# Shaping a minibinder against an HPr(Ser) kinase/phosphorylase N-terminal domain

The starting design is a 74-residue minibinder that lays its second and third helices against a largely helical patch of the target, an HPr(Ser) kinase/phosphorylase N-terminal domain-containing protein from a Clostridiales bacterium.

Target sequence: MTVNKAINSLSLEIINLTDGDRNIDGGYTGDLLSWVMGKAFYGDAWITIMSNVNILAVSSLLDFSCIILAENVEISDELKAMAAQKGINLLRSEKSSYTLCTELGKLL

Starting binder: QIFLSSKEAFERMLDKLLESKLSVEEKMEGLEAIVIYFFFGDETDLTIEELRRKYRKFRSKLKKQEEEEEEEEQ

The two are predicted to dock like this:
Amino acid sequence: MTVNKAINSLSLEIINLTDGDRNIDGGYTGDLLSWVMGKAFYGDAWITIMSNVNILAVSSLLDFSCIILAENVEISDELKAMAAQKGINLLRSEKSSYTLCTELGKLL
Amino acid sequence: QIFLSSKEAFERMLDKLLESKLSVEEKMEGLEAIVIYFFFGDETDLTIEELRRKYRKFRSKLKKQEEEEEEEEQ
């Protein structure tokens, strides 16, 4: 399962796509940065409603395959620009975190 | 006066955090702040690969500290 395949299967909006061939090795959902840092794994697709730039630091640290922003949360110009600068696959969906986890889980 | 690289400064902050008497959760909150500070630091020589390597080592050491403390409590 690659990021590109997940985009197509889940109809995800592309905010920044640096490496669509990146493999998704698992999934994680969480909206508390310190908790995500302690529990998530390398290569996870991260489903979250947090849209501040600090999510990019955590994603880079854990080397997530992508970030999927749930519930059509607003995305600042700063977040989009920084995702491109840091080479982070940043995606968005109107679906809830629960629905995204359920649908992504069927693909993994 | 000795000038520390970003890599050396990051290591010292992580070591001090590990040596502290903070809880596991408090240490993870501290790690979050340190990572954010260095990730967004201008003109840093600290690479993402080095950040990841140090993070994994920190997480492993923290787990060992937690296990040892549980075994020593009577």
């Amino acid at each position: 399962m690659t990021v590109n395949k997940a985009i197509n299967s889940l109809s995800l909006e592309i905010i920044n796509l640096t490496d669509g061939d990146r493999n998704i090795d698992g999934g994680y959902t969480g909206d508390l940065l310190s908790w995500v840092m302690g529990k998530a794994f390398y290569g996870d697709a991260w489903i979250t409603i947090m849209s501040n730039v600090n999510i990019l630091a955590v994603s880079s640290l854990l080397d997530f395959s992508c970030i999927i922003l749930a519930e059509n949360v607003e995305i600042s110009d700063e977040l989009k620009a920084m995702a491109a600068q840091k080479g982070i696959n940043l995606l968005r969906s109107e679906k809830s975190s629960y629905t995204l986890c359920t649908e992504l889980g069927k693909l993994l | 006066q000795i000038f520390l690289s970003s890599k050396e400064a990051f290591e010292r902050m992580l070591d001090k955090l590990l040596e502290s008497k903070l809880s596991v959760e408090e240490k993870m909150e501290g790690l979050e702040a340190i990572v954010i500070y260095f990730f967004f630091g201008d003109e840093t020589d600290l690479t993402i690969e080095e950040l990841r390597r140090k993070y994994r080592k920190f997480r492993s050491k923290l787990k060992k500290q937690e296990e040892e403390e549980e075994e020593e409590e009577q």

On binder helix 2, M28, L31, E32 and V35 gather around target M37, while I36, F39 and F40 cover the stretch from target V53 to S60. Helix 3 brings I48, R52, Y55 and R59 against target residues 37–40 and 60–63.

All structures and effects here come from a prediction model, so real binding may differ. Each mutant is compared with the parent, the best design up to that point.

## 1. V35F, I48N and R56K

This mutant ranks far lower and has no reliable docked position. In the parent, V35 fits against target M37 and L61, I48 rests on target S60, and R56 only grazes target Y42. A phenyl ring may crowd the valine's space, and asparagine gives up a nonpolar surface, but these effects cannot be separated.

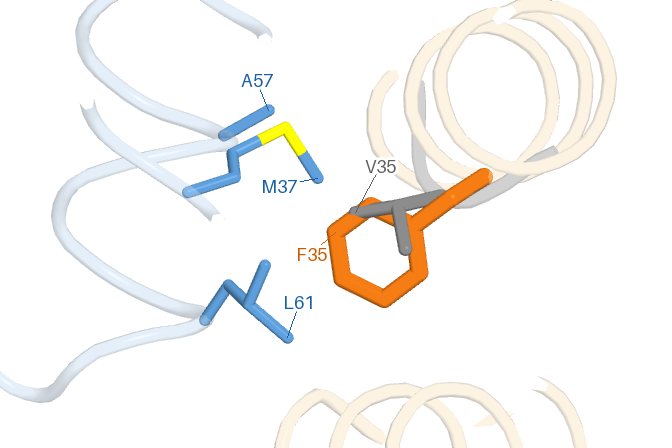
V35F beside target M37, A57 and L61, with the old side chain gray, the new one orange and target residues blue. Throughout, dashed lines are the polar contacts of just the one model drawn; a bond that most other predictions lack is treated as absent in the text.

## 2. L51M

Methionine ranks higher, and the mutant becomes the parent. Both side chains merely brush target L61 from helix 3. The flexible, unbranched methionine may settle more easily at this edge, though the contacts show no clear reason.

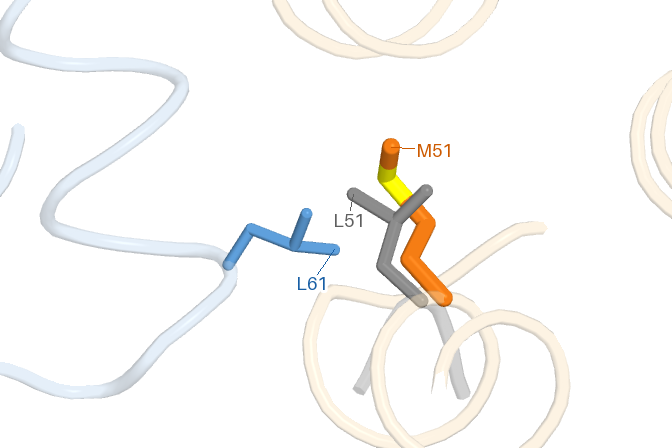
L51M near target L61.

## 3. E32F and F40L

The pair ranks far lower, and the model cannot place it with confidence. The parent's E32 lies against target L33 and M37 and hydrogen-bonds to the backbone of target S34, which phenylalanine's side chain cannot do. F40 spans target V53, N54, A57 and M82, a surface leucine may be too small to cover. Either loss could matter.

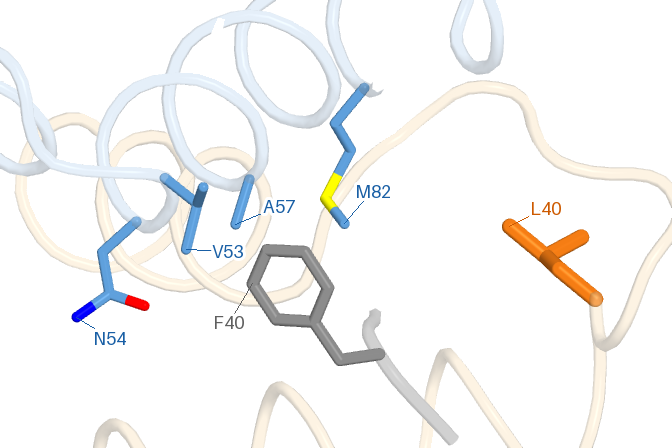
F40L overlaid on the parent's pose, with target V53, N54, A57 and M82.

## 4. Y55F

With Y55F the design ranks far higher, giving a new parent. The helix 3 ring still packs against target M37, L61 and L62, but its hydrogen bond to the M37 backbone is gone. Binder R59 now bonds to the backbones of target M37 and A40, releasing that of G38. A plausible inference is that this greasy site prefers a plain ring, with arginine meeting the backbone's polar needs.

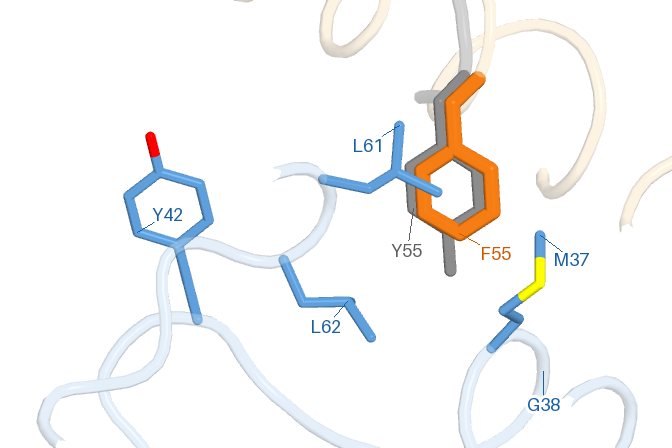
Y55F among target M37, G38, Y42, L61 and L62.

## 5. I48M and R52T

Together these rank far lower. M48 keeps the contact with target S60 and adds L61, but T52 scarcely reaches either. Arginine's salt bridge to target D63 and hydrogen bond to the S60 backbone disappear, and binder F40 leaves target A57. Losing the long, charged side chain is the likelier cause, although it is not tested alone.

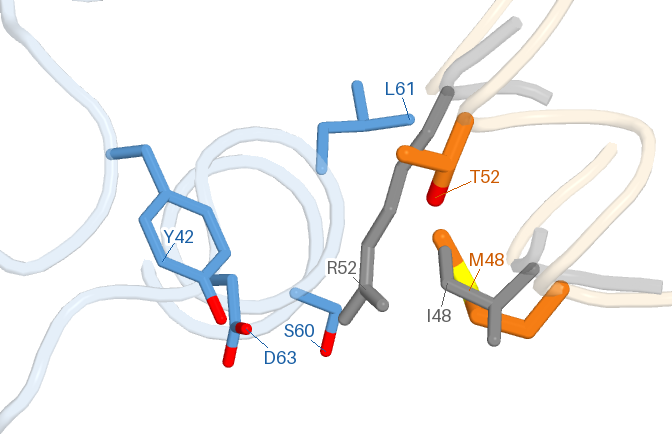
R52T and I48M with target Y42, S60, L61 and D63.

## 6. E72A

The ranking holds level, so the parent stays. Near the end of helix 3, neither glutamate nor alanine makes lasting contact with the target.

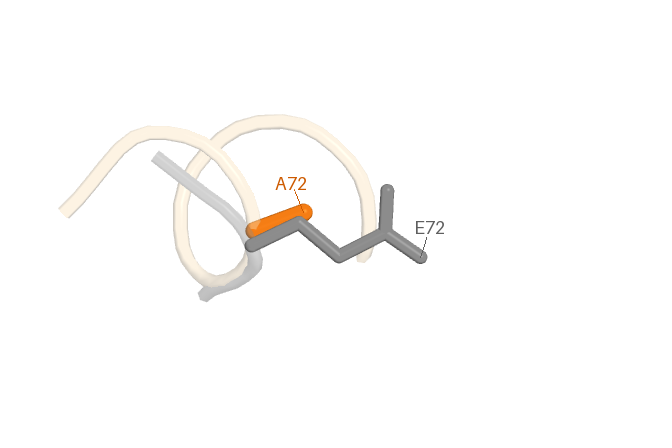
E72A, with no target residue close enough to draw.

## 7. F39Y, T47P and K54L

This mutant ranks about the same and is not kept. Y39 preserves the ring's packing on target L56, A57, S60 and K86 and adds a hydrogen bond to S60. Binder positions 47, in a loop, and 54, in helix 3, stay off the interface. An added hydrogen bond does not guarantee a better design overall.

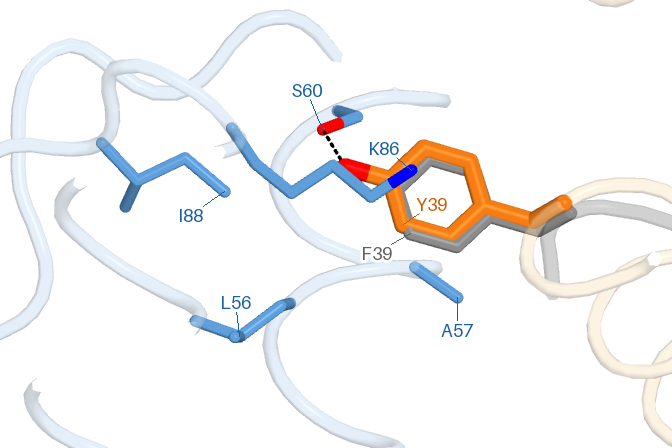
F39Y with target L56, A57, S60, K86 and I88.

## 8. K16G and K61E

Little changes in rank, and the parent is retained. These binder positions, in helices 1 and 3, have no stable target contact before or after mutation.

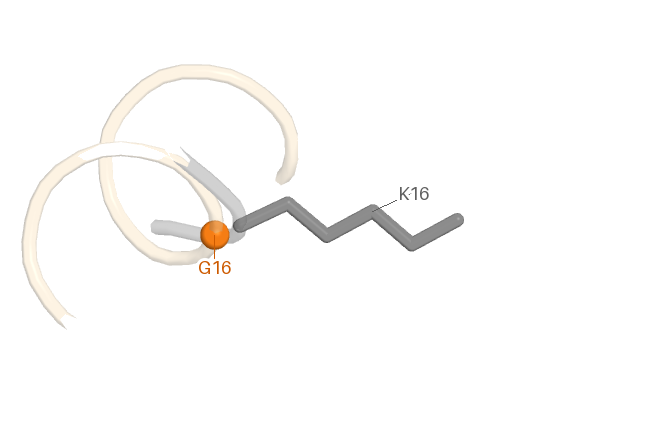
K16G, with no target residue in range.

## 9. E8R, E49K and E73N

The triple mutant ranks far lower, with its placement on the target uncertain. None of the three glutamates has a lasting target contact in the parent, so the interface offers no explanation. The sizeable shift toward positive charge might disturb the binder's fold or its electrostatics.

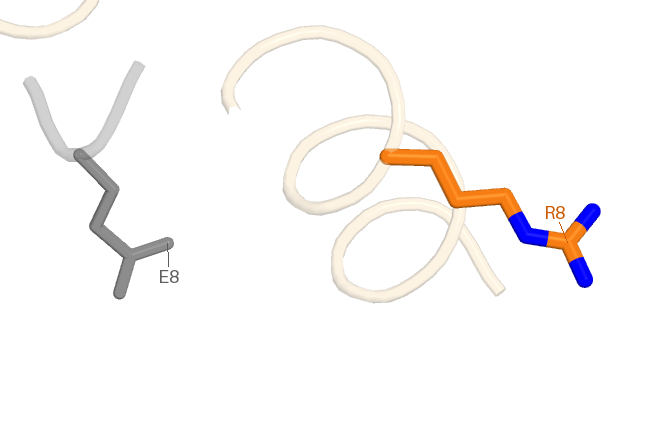
E8R overlaid on the parent's pose, with no target residue nearby.

## 10. M28L, F55L and R59G

These three rank far lower and yield no trustworthy pose. In the parent, all three residues engage target M37. Leucine at 55 offers less surface to target L61 and L62, while glycine removes arginine's hydrogen bonds and tends to weaken a helix. The damage cannot be assigned to one mutation.

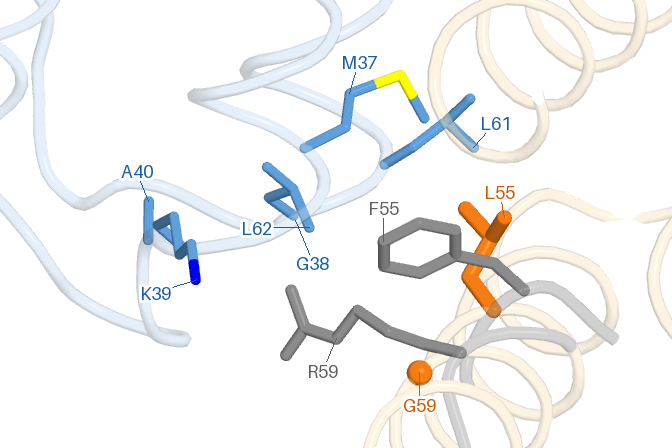
F55L and R59G with target M37, G38, K39, A40, L61 and L62.

## 11. E32L, M51V and R59Y

The result ranks far lower. L32 packs on target L33, S34 and M37 but lacks glutamate's hydrogen bond. Y59 bonds to the backbone of target G38 instead of M37 and A40, and V51 still just skims target L61. The binder shifts, taking V35 off target M37 and F40 off target A57. The original polar bonds may help hold it in register.

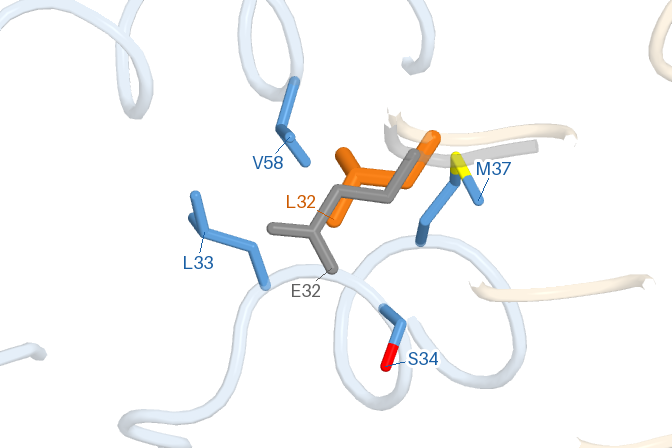
E32L with target L33, S34, M37 and V58.

## 12. E29Y, V35L and R59K

This combination ranks far lower. Y29 and binder M51 gain packing on target S34 and L61, respectively, but L35 loses target M37 and binder F55 loses target L61. K59 bonds to the backbone of target M37 but not A40. Lysine's single amino group may bridge backbone sites less well than arginine's broad guanidinium, and leucine may also disturb the central packing.

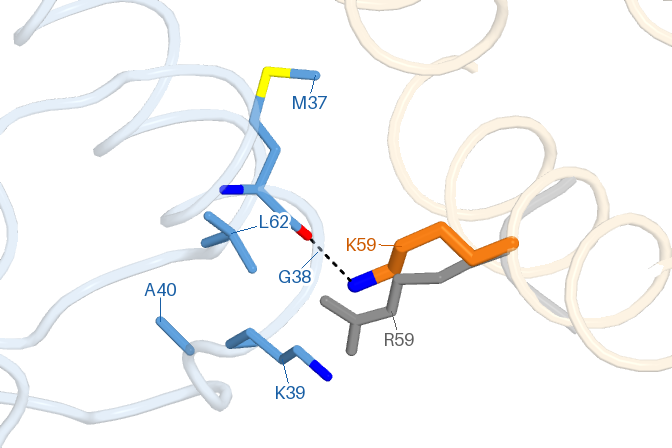
R59K with target M37, G38, K39, A40 and L62.

## 13. E25A, E29Q and F39Y

The mutant ranks higher, and all three helix 2 mutations carry forward. Y39 again adds a hydrogen bond to target S60. A25 stays clear of the target, and Q29, like the glutamate, only grazes target S34. Since F39Y brought no gain with different partners in mutant 7, removing two negative charges may contribute, but no mutation is isolated.

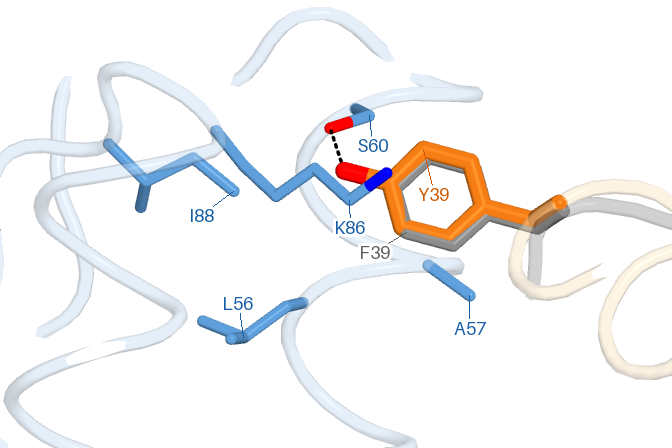
F39Y beside target L56, A57, S60, K86 and I88.

## 14. L31A and E71A

Two alanines rank higher, and this mutant takes over as parent. L31 packs on target M37, whereas A31 hardly reaches it; binder position 71 is off the interface either way. The contacts do not explain the gain, but the leucine's packing appears dispensable.

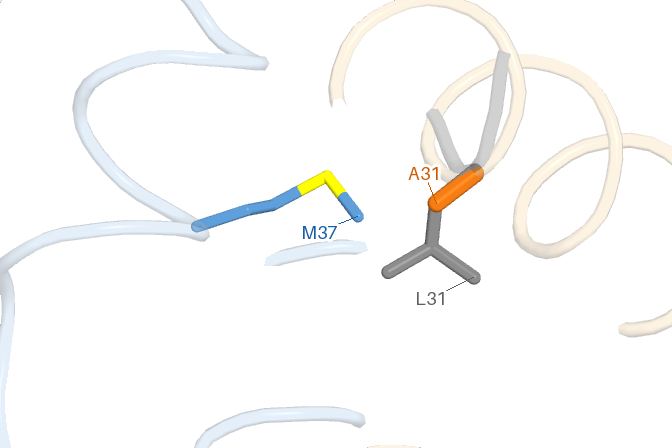
L31A next to target M37.

## 15. L22M

L22M ranks about even with the parent and is set aside. Neither hydrophobic side chain engages the target from this loop.

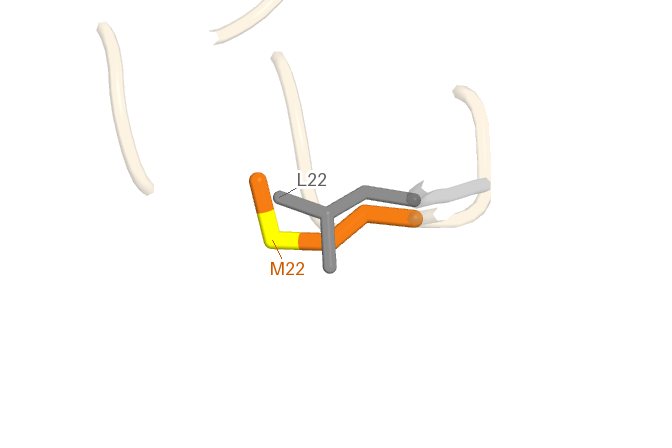
L22M, with no target residue near enough to show.

## 16. Y37L

The rank is essentially unchanged, leaving the parent in place. Binder position 37 is on helix 2 but has no consistent target contact with either residue. Binder F40 loses its contact with target K86 at no evident cost.

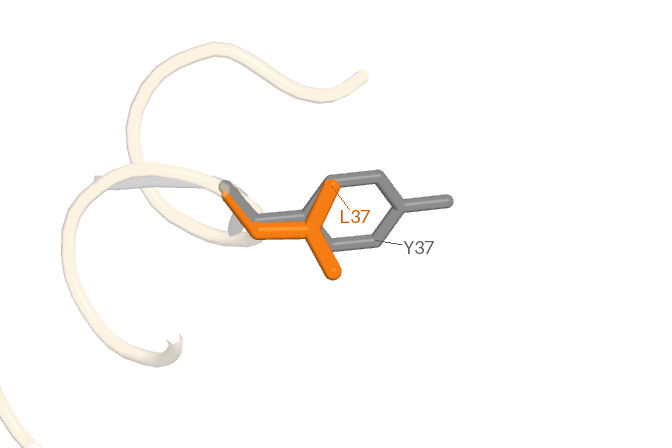
Y37L, with no target residue within drawing distance.

## 17. I34V

Valine ranks alongside isoleucine and is not adopted. Trimming one carbon from this helix 2 residue leaves it, as before, without lasting target contact.

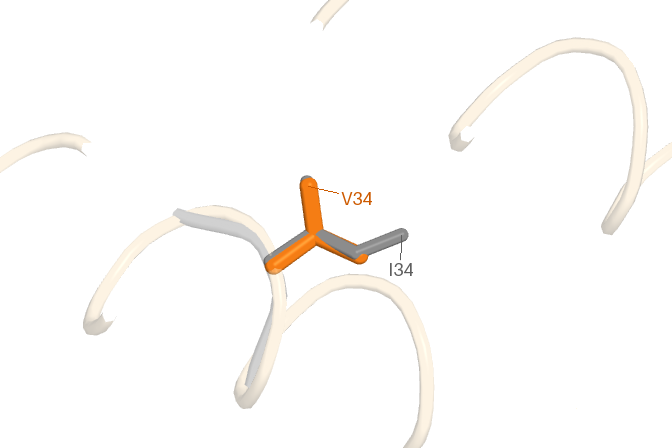
I34V, with no target residue close by.

## 18. D45P

Proline leaves the rank about where it was, and the parent stands. This loop position stays off the target. Binder F40 again lets go of target K86, suggesting that this contact is peripheral.

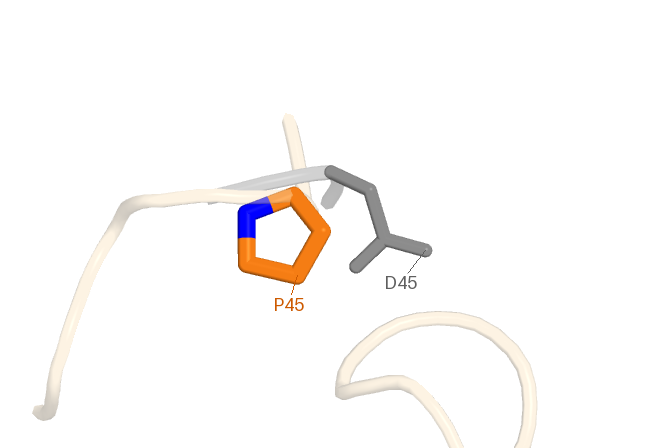
D45P, with no target residue in view.

## The resulting design

The best design is mutant 14, carrying E25A, E29Q, L31A, F39Y, L51M, Y55F and E71A. It ranks far higher than the start, and its interface is predicted with confidence.

Final binder: QIFLSSKEAFERMLDKLLESKLSVAEKMQGAEAIVIYFYFGDETDLTIEEMRRKFRKFRSKLKKQEEEEEAEEQ

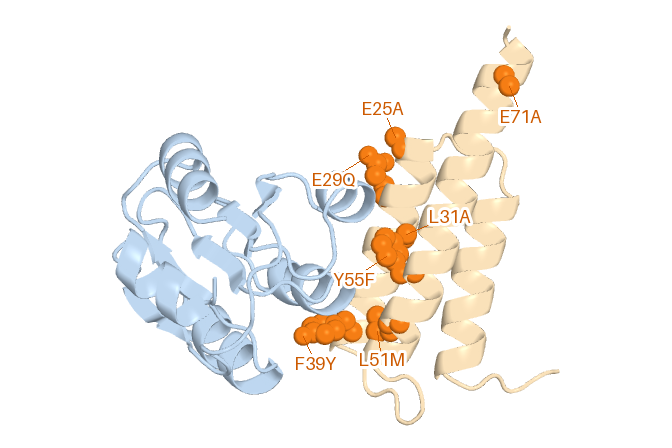
The whole final complex, with the target pale blue, the binder pale orange and side chains that differ from the start as orange spheres.

## What this target wants

The predictions favor nonpolar packing around target M37, L61 and L62, supplied by binder M28, a compact V35 and phenylalanine at 55. Two preferences rest on single mutations: phenylalanine over tyrosine at 55, a large gain, and methionine over leucine at 51, a more modest one. Along target V53 to S60, the favored design has I36, I48 and aromatic rings at 39 and 40, with tyrosine at 39 able to bond to target S60.

Three polar binder residues frame this packing: E32 at the backbone of target S34, R52 at target D63 and the S60 backbone, and R59 at the backbones of target M37 and A40.

The predictions argue against replacing these three, enlarging V35, or shrinking F40 or F55, though each warning comes from combined mutations. Most substitutions away from the interface make little difference, but a large swing toward positive charge there is also best avoided.